# Antibody Fv against a Roseovarius nanhaiticus Hpt domain-containing protein

The Fv covers a helical surface of this Hpt domain-containing protein, where aromatic and small hydrophobic side chains lie among charged ones. All structures and binding effects here come from computation rather than experiment.

Target sequence: MYQNDLSTFSEGLLRVRARFINELEEKRLRLTQLRSHLQSHEQSHAASREIGQICHKIAGTAATLGFPVLGKYALAIDGAIDQRSTNLPSPSAELRCDIDDLITEIERIQATTA

Starting design: VH: EVKLVESEGGLVQPGSSMKFSCTASGFTFKLHDMAWVRQVPGKGLEWVANIEDDSGDTDYLDSLKSRFIISRDNAKNILYLQMSSLKSEDTATYYCARGIPTKPAGYWGQGTTLTVSS VL: DIVMTQSQKFMSTSVGDRVSVTCKASQNVGDELAWYQQKPGQSPKALIYSASFRFSGVPDRFTGSGSGTDFTLTINNVQSEDLAYFCQQYESNALTFGGGTKLEIK

The predicted pose of the binder on its target:
């Protein structure tokens, strides 16, 4: 697949981008699983922590690889989870919606780069 | 749950100014592009203006660019549309909408009606 | 601006029917096309994005197809609340809508 935005990427950067895209499916499946655990009081802290770890990794590279929207969502979720590392019972409706938006953005990327 | 609530509409005379607000809740407002869309009675939809999330970059329907100003307050979760030099053709229902940058607007407010008539 | 044309402004149908609503773009928009439904007195509701993907919660009786300049929304099992449908391109920042197709349901 060919896109005008990518014409300035080095061959090495294109390979990193391709690996990132391939790994997104595993992240999407895991995020979906963890999202379903957020409404359980017993599981919500562990799920939030792992969501935060996944988002931290995405936020570190996504914009550089040509996915700035994905990176922005991941950064905000990572930040919100750090602010909620105390003894809060469950994630807010806003955080849950933001995670749904992140998952949707991964699905869009997969649809347009497949 | 995403919720978008527009301020009350009104009846104004040609040449008047009007400002709409839209209060957003249920999502992190500053992450999302926002837009105003209008529907003229008996006609289709028309994209009025949009504003990017943090950058605040704006785009407008060319014919409205000199008279309409979109803005946002990310601290208060409010989107604004300032309209000046109103004309009868500005009579429409105005919708607040949330756009994901790479998708059309998936969430719309209930709309608010502006009537411009002498 | 990219002009979106819905040549059928009205279509007569009955509950349970299958109908196809068409939309033509004045230039290639790839797959960057959306479909909306609007019921009287309500705001538009997004149905389809990327020409063929349903928004969450949209029934599978709505299917989108096409690419480039010619697009179709197929509605199976038409219901009494199915009233008006609009296409929209988002290939460019100057987002434009089709004029709409209203279903006249007996």
């Amino acid at each position: 697949m060919y896109q005008n935005d990518l014409s300035t990427f080095s061959e090495g950067l294109l390979r990193v981008r391709a690996r990132f895209i391939n790994e997104l499916e595993e992240k999407r499946l895991r995020l979906t699983q963890l999202r379903s655990h957020l409404q359980s009081h017993e599981q919500s802290h562990a799920a939030s922590r792992e969501i935060g770890q996944i988002c931290h990794k995405i936020a570190g590279t996504a914009a550089t690889l040509g996915f700035p929207v994905l990176g922005k969502y991941a950064l905000a979720i990572d930040g919100a989870i750090d602010q909620r590392s105390t003894n809060l019972p469950s994630p807010s409706a806003e955080l849950r919606c933001d995670i749904d938006d992140l998952i949707t953005e991964i699905e869009r990327i997969q649809a347009t780069t497949a | 749950e995403v919720k978008l609530v527009e301020s009350e509409g009104g009846l104004v005379q040609p040449g008047s100014s009007m400002k709409f607000s839209c209060t957003a809740s249920g999502f992190t407002f500053k992450l999302h592009d926002m837009a105003w869309v209008r529907q003229v009675p008996g006609k289709g939809l028309e994209w009025v203006a949009n504003i990017e999330d943090d950058s605040g970059d704006t785009d407008y329907l060319d014919s409205l660019k000199s008279r309409f100003i979109i803005s946002r307050d990310n601290a208060k979760n409010i989107l604004y549309l300032q309209m000046s030099s109103l004309k009868s053709e500005d009579t429409a229902t105005y919708y607040c909408a949330r756009g994901i940058p790479t998708k059309p607007a998936g969430y719309w407010g209930q709309g608010t009606t502006l009537t411009v008539s002498s | 601006d990219i002009v979106m044309t819905q040549s059928q402004k009205f279509m007569s149908t009955s509950v349970g029917d299958r109908v196809s609503v068409t939309c033509k773009a004045s230039q290639n928009v790839g797959d960057e096309l959306a479909w909306y439904q609007q019921k009287p007195g309500q705001s538009p509701k997004a149905l389809i994005y990327s020409a063929s993907f349903r928004f969450s919660g949209v029934p599978d009786r709505f299917t989108g197809s096409g690419s480039g300049t010619d697009f179709t929304l197929t509605i199976n099992n038409v219901q009494s609340e199915d009233l008006a449908y609009f296409c929209q391109q988002y290939e460019s920042n100057a987002l434009t809508f089709g004029g709409g197709t209203k279903l006249e349901i007996k």

Numbering is sequential along each chain. HC and LC mark the binder's heavy and light chains, and residues without either label belong to the target.

At the start, HC Leu31 lies against Lys72, Tyr73 and Ala76, and HC His32 against Tyr73. HC Thr28 hydrogen-bonds to Asp98 and HC His32 to Asp101. Salt bridges join HC Asp53 to Lys72 and HC Arg98 to Asp101, while LC Phe53 rests on Ala111. Each design is built from and compared with the reference, the best design so far.

## HC I100F

HC I100F, in CDR-H3, is predicted to improve binding and becomes the reference. Neither side chain makes a lasting target contact, but HC His32 gains a hydrogen bond to Tyr73. The larger ring may help indirectly, by positioning neighboring loops.

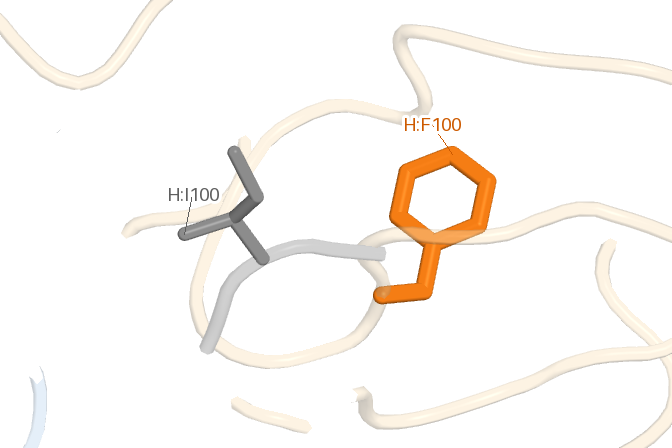
HC I100F with no target residue close enough to draw; close-ups show old side chains in gray, new ones in orange and target residues in blue. Each close-up shows one of several predicted models, with close polar atoms joined by dashes; the text counts only contacts that most of the models share.

## HC G26S and F27N

With HC G26S and F27N in CDR-H1, computed binding goes down sharply. HC Gly26 grazes Ala93, Glu94 and Cys97 in the reference, and HC Phe27 sits against Cys97. The variant has no reliable pose, so it is only an inference that polar asparagine cannot replace the ring.

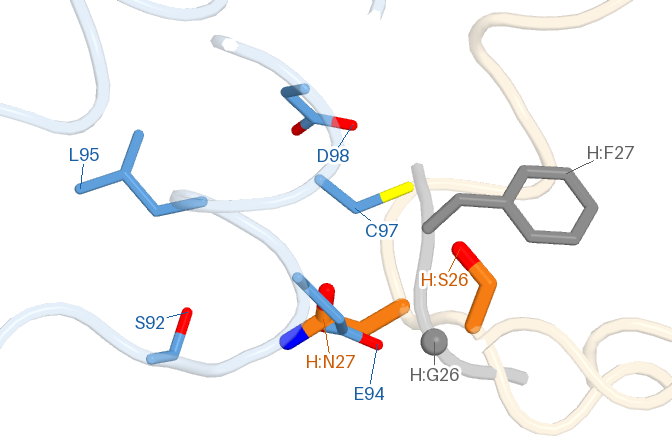
HC G26S and F27N overlaid on the reference pose, near Glu94, Cys97 and Asp98.

## HC F27R and LC S50G

HC F27R with LC S50G ranks far lower. A charge replaces the ring beside Cys97, and CDR-L2 loses a serine that only brushes Thr112. The HC mutation seems the likelier cause, but the variant cannot be placed with confidence.

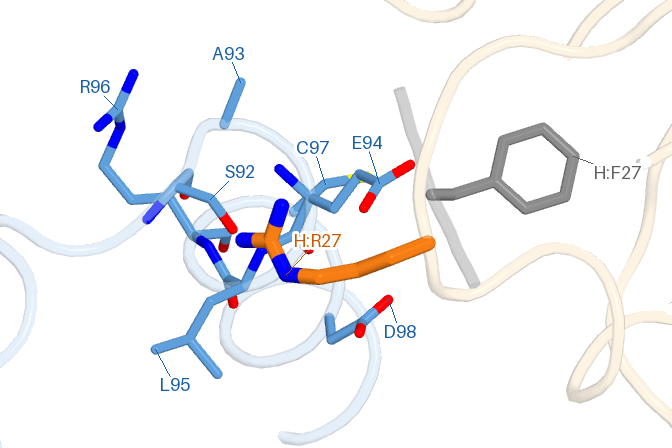
HC F27R overlaid on the reference pose, near Glu94, Cys97 and Asp98.

## HC L31V

The predicted effect of HC L31V, in CDR-H1, is negative. Leucine spans Lys72, Tyr73 and Ala76, whereas valine reaches only Tyr73. Although HC Asp53 gains packing against Lys72, this patch appears to need the longer hydrophobic side chain.

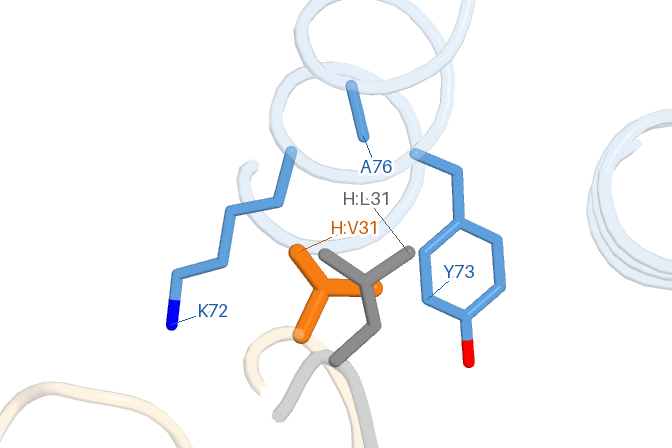
HC L31V with Lys72, Tyr73 and Ala76.

## HC H32K and LC F53E

Predicted binding is greatly reduced by HC H32K with LC F53E, and the pose becomes uncertain. Lysine lacks the ring that fits against Tyr73 and Asp101 and hydrogen-bonds to both. Glutamate brings a charge to nonpolar Ala111. Either could be responsible.

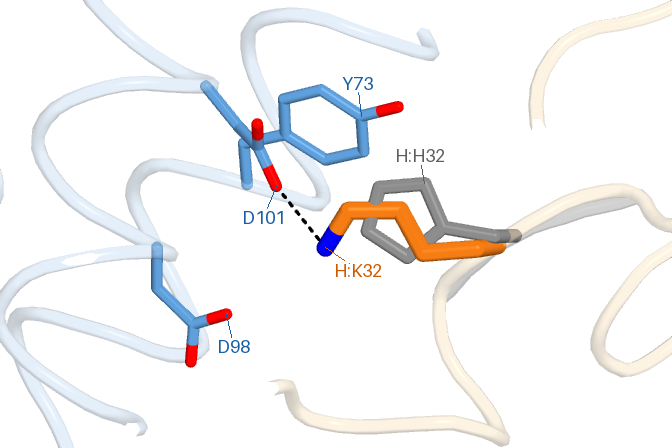
HC H32K with Tyr73, Asp98 and Asp101.

## HC G26R and R98N

HC G26R with R98N is predicted to impair binding severely. The first adds bulk near Ala93 and Glu94, and the second removes the CDR-H3 charge that pairs with Asp101. Losing that salt bridge is a plausible cause, though no dependable pose supports this.

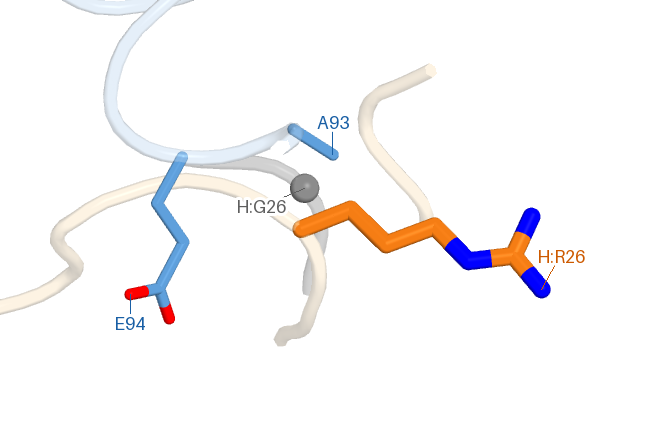
HC G26R beside Ala93 and Glu94.

## HC G106N and LC F53L

Computed binding goes up with HC G106N and LC F53L, and both are carried forward. HC position 106, in CDR-H3, stays off the target. LC Leu53 keeps the Ala111 contact and adds Arg108, perhaps fitting the aliphatic part of that side chain.

The Fv also settles differently. HC Phe100 now meets Tyr73 and Asp101, and HC Leu31 gains a backbone hydrogen bond to Lys72. HC His32 releases Asp101, and HC Lys103 loses a hydrogen bond to Tyr73. Neither mutation can be credited alone.

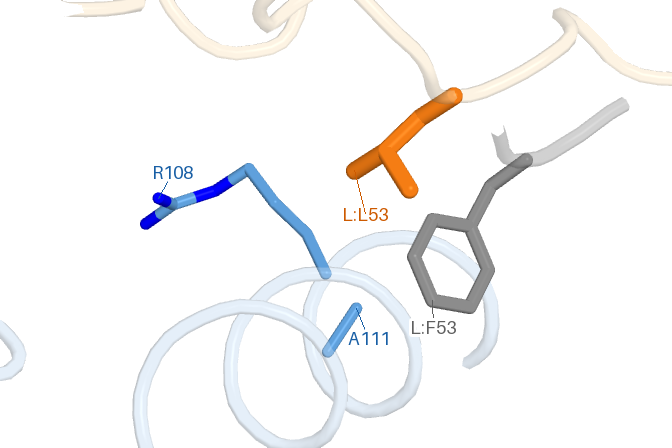
LC F53L with Arg108 and Ala111.

## HC G26L and D53N

HC G26L with D53N ranks lower. Leucine skims the same residues as glycine, while neutral asparagine in CDR-H2 gives up the salt bridge to Lys72. HC Asp54 takes it over, apparently without making up the loss. HC Phe27 also leaves Cys97, and HC Leu31 loses its backbone bond to Lys72.

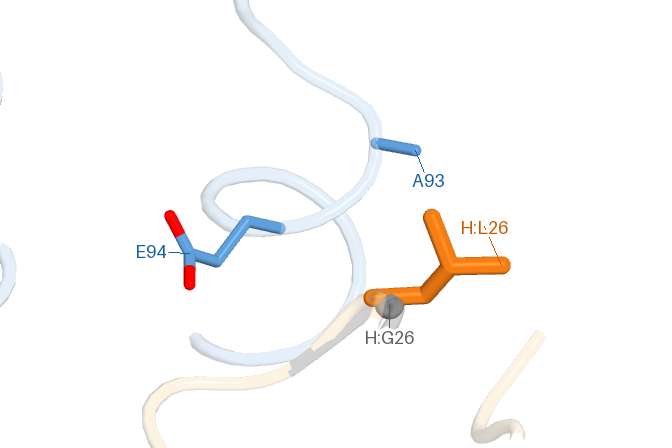
HC G26L beside Ala93 and Glu94.

## HC P101Q and LC S50D

For HC P101Q with LC S50D, predicted binding is reduced. The CDR-H3 proline rests against Arg108, but glutamine does not, and the new aspartate only grazes Arg108 and Thr112. HC Phe100 leaves Tyr73 and Asp101, while HC His32 switches its hydrogen bond from Tyr73 to Asp101. Proline's rigidity may help hold the loop.

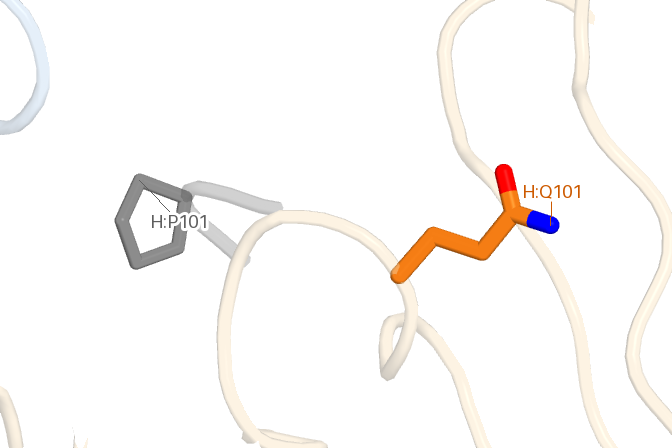
HC P101Q, with no target residue close enough to draw.

## HC F100K and LC L95R

HC F100K with LC L95R has a strongly negative predicted effect and gives no trustworthy pose. Lysine replaces a ring lying against Tyr73, Asp101 and Thr104. LC Leu95, in CDR-L3, does not engage the target, although a charge there could disturb the Fv itself.

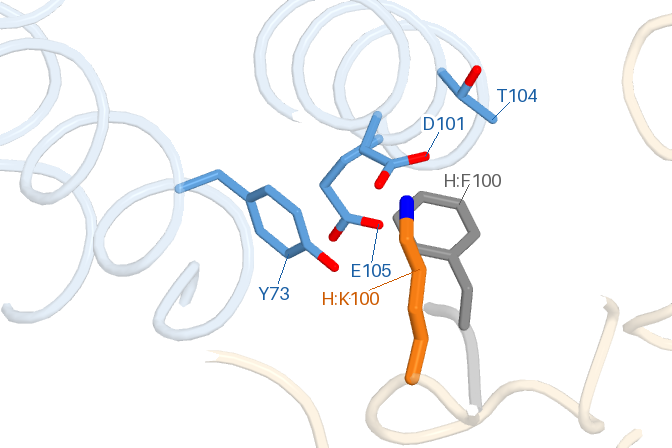
HC F100K overlaid on the reference pose, with Tyr73, Asp101, Thr104 and Glu105.

## LC D31N

With LC D31N, predicted binding is essentially unchanged, and the reference stays. Neither CDR-L1 residue holds a target contact. HC Leu31 loses its backbone bond to Lys72 and HC His32 its packing with Tyr73, at no evident cost.

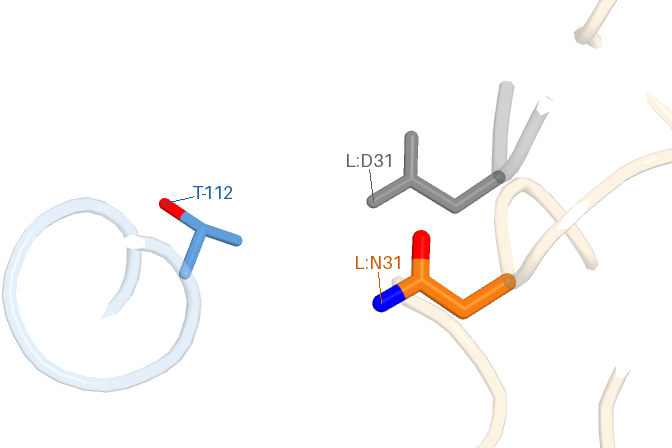
LC D31N near Thr112.

## HC K30N

HC K30N ranks about level with the reference and is not kept. The CDR-H1 lysine has no stable partner and asparagine merely brushes Lys72, so this charge seems to matter little.

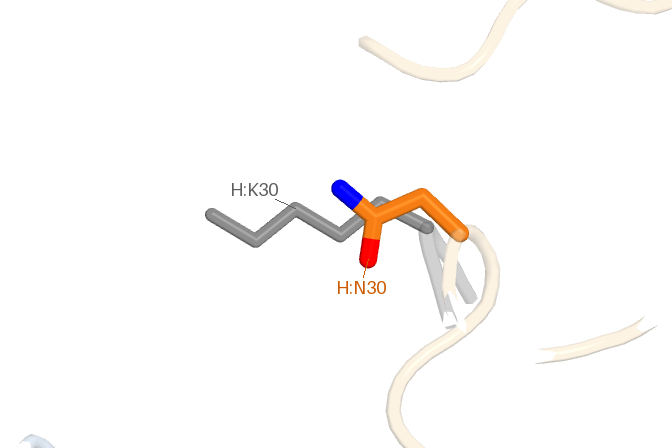
HC K30N, with no target residue close enough to draw.

## HC F27W and R98W

HC F27W with R98W sends computed binding far down, leaving the pose unresolved. Tryptophan is aromatic but may be too large for the site beside Cys97, and at HC position 98 it cannot form the salt bridge to Asp101. The two effects cannot be separated.

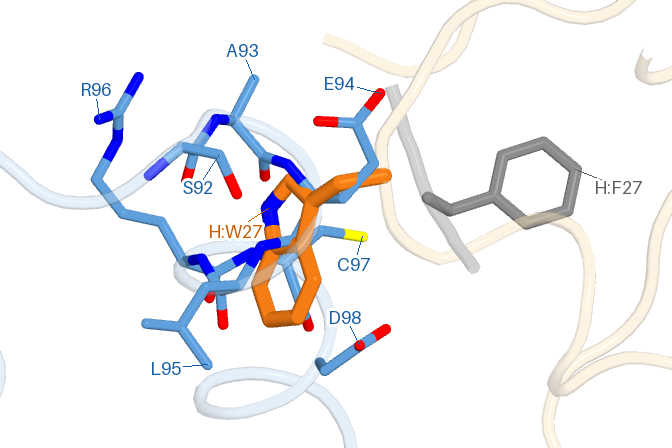
HC F27W overlaid on the reference pose, near Glu94, Cys97 and Asp98.

## HC T102G and K103G

Predicted binding is improved by HC T102G with K103G, and this design becomes the reference. Little direct contact is sacrificed, since the threonine only grazes Val69 and the lysine has no regular partner.

HC His32 regains its hydrogen bond and packing with Asp101. HC Phe100 trades Tyr73 and Asp101 for Arg108, which LC Leu53 releases. The glycines may let CDR-H3 adopt a better-fitting shape.

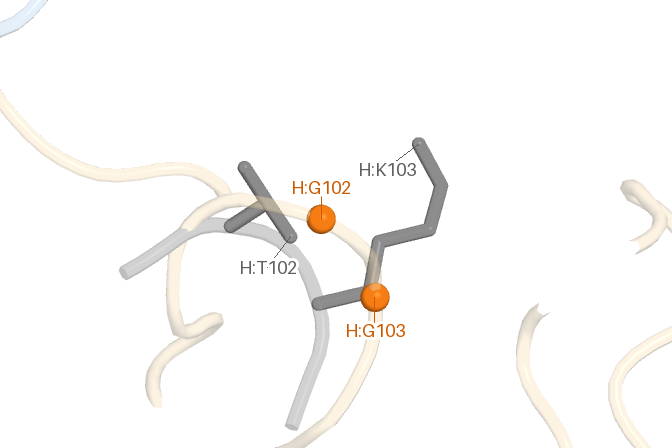
HC T102G and K103G, with no target residue close enough to draw.

## HC K30N and LC D31N

Combining HC K30N and LC D31N leaves computed binding about the same, so neither is adopted. Both positions stay clear of the target before and after, consistent with the single mutations.

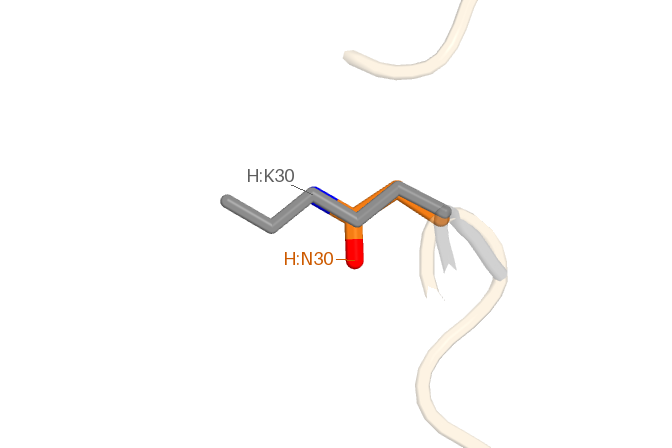
HC K30N, with no target residue close enough to draw.

## HC K30N and D53P

HC K30N with D53P is predicted to impair binding. Proline loses the aspartate's salt bridge and packing with Lys72, and is the likely cause because HC K30N is neutral elsewhere. HC Asp54 again takes up the bridge, and LC Tyr49 gains Thr104. However, HC Leu31 loses its backbone bond to Lys72 and LC Leu53 leaves Ala111.

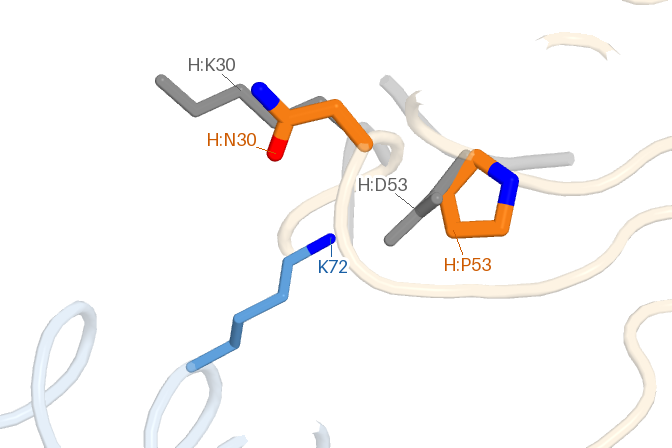
HC D53P and K30N, with Lys72.

## HC F100A and P101A

HC F100A with P101A ranks lower. Phenylalanine covers Thr104 and Arg108, and proline adds to the Arg108 contact, but the alanines appear too short to reach either. HC His32 loses its hydrogen bond to Tyr73, and LC Tyr49 moves from Arg108 to Thr104.

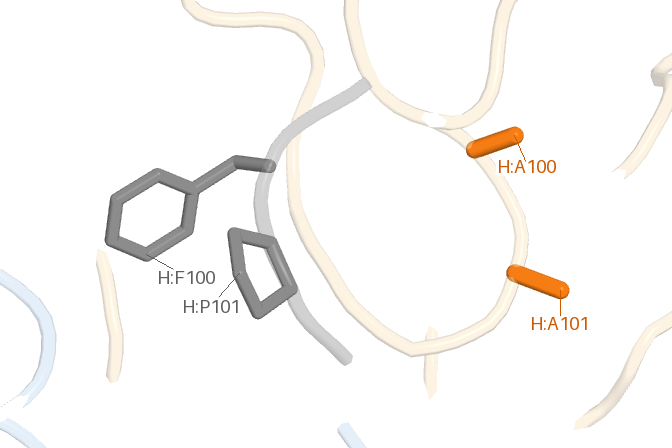
HC F100A and P101A, with no target residue close enough to draw.

## Final design

The best design carries HC I100F, T102G, K103G and G106N with LC F53L. It ranks far higher than the start in predicted binding, and its interface is modelled with confidence.

Final sequence: VH: EVKLVESEGGLVQPGSSMKFSCTASGFTFKLHDMAWVRQVPGKGLEWVANIEDDSGDTDYLDSLKSRFIISRDNAKNILYLQMSSLKSEDTATYYCARGFPGGPANYWGQGTTLTVSS VL: DIVMTQSQKFMSTSVGDRVSVTCKASQNVGDELAWYQQKPGQSPKALIYSASLRFSGVPDRFTGSGSGTDFTLTINNVQSEDLAYFCQQYESNALTFGGGTKLEIK

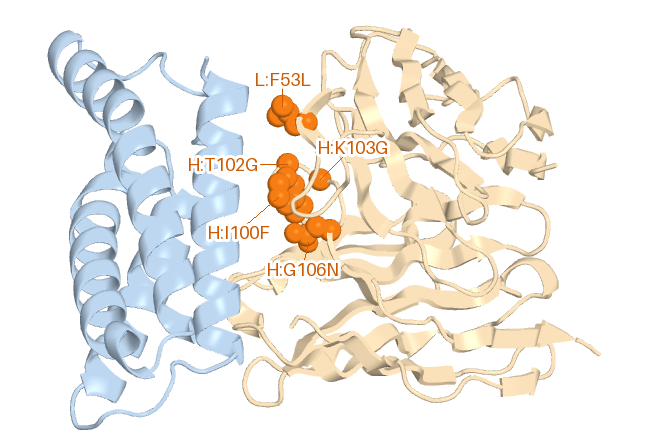
The final complex, with the target pale blue, the binder pale orange and side chains that differ from the start as orange spheres.

## What this target favors

Around Lys72, Tyr73 and Ala76, the predictions favor leucine over valine at HC position 31 and an acidic side chain at HC position 53. HC His32 links Tyr73 to Asp101, which also pairs with the positive charge of HC Arg98. HC Thr28, never varied, hydrogen-bonds to Glu94 and Asp98.

The Thr104, Arg108 and Ala111 patch favors rings and hydrophobic side chains: HC Phe100 and Pro101, LC Leu53 and the framework residue LC Tyr49. Glycines at HC positions 102 and 103 are favored as a pair, while HC position 30 and LC position 31 tolerate asparagine.

The predictions argue against shortening HC Leu31, removing the charge of HC Asp53, or trimming HC Phe100 and Pro101. Replacing HC Phe27, His32 or Arg98 also looks risky: every such design loses a reliable pose, although each carries a second mutation.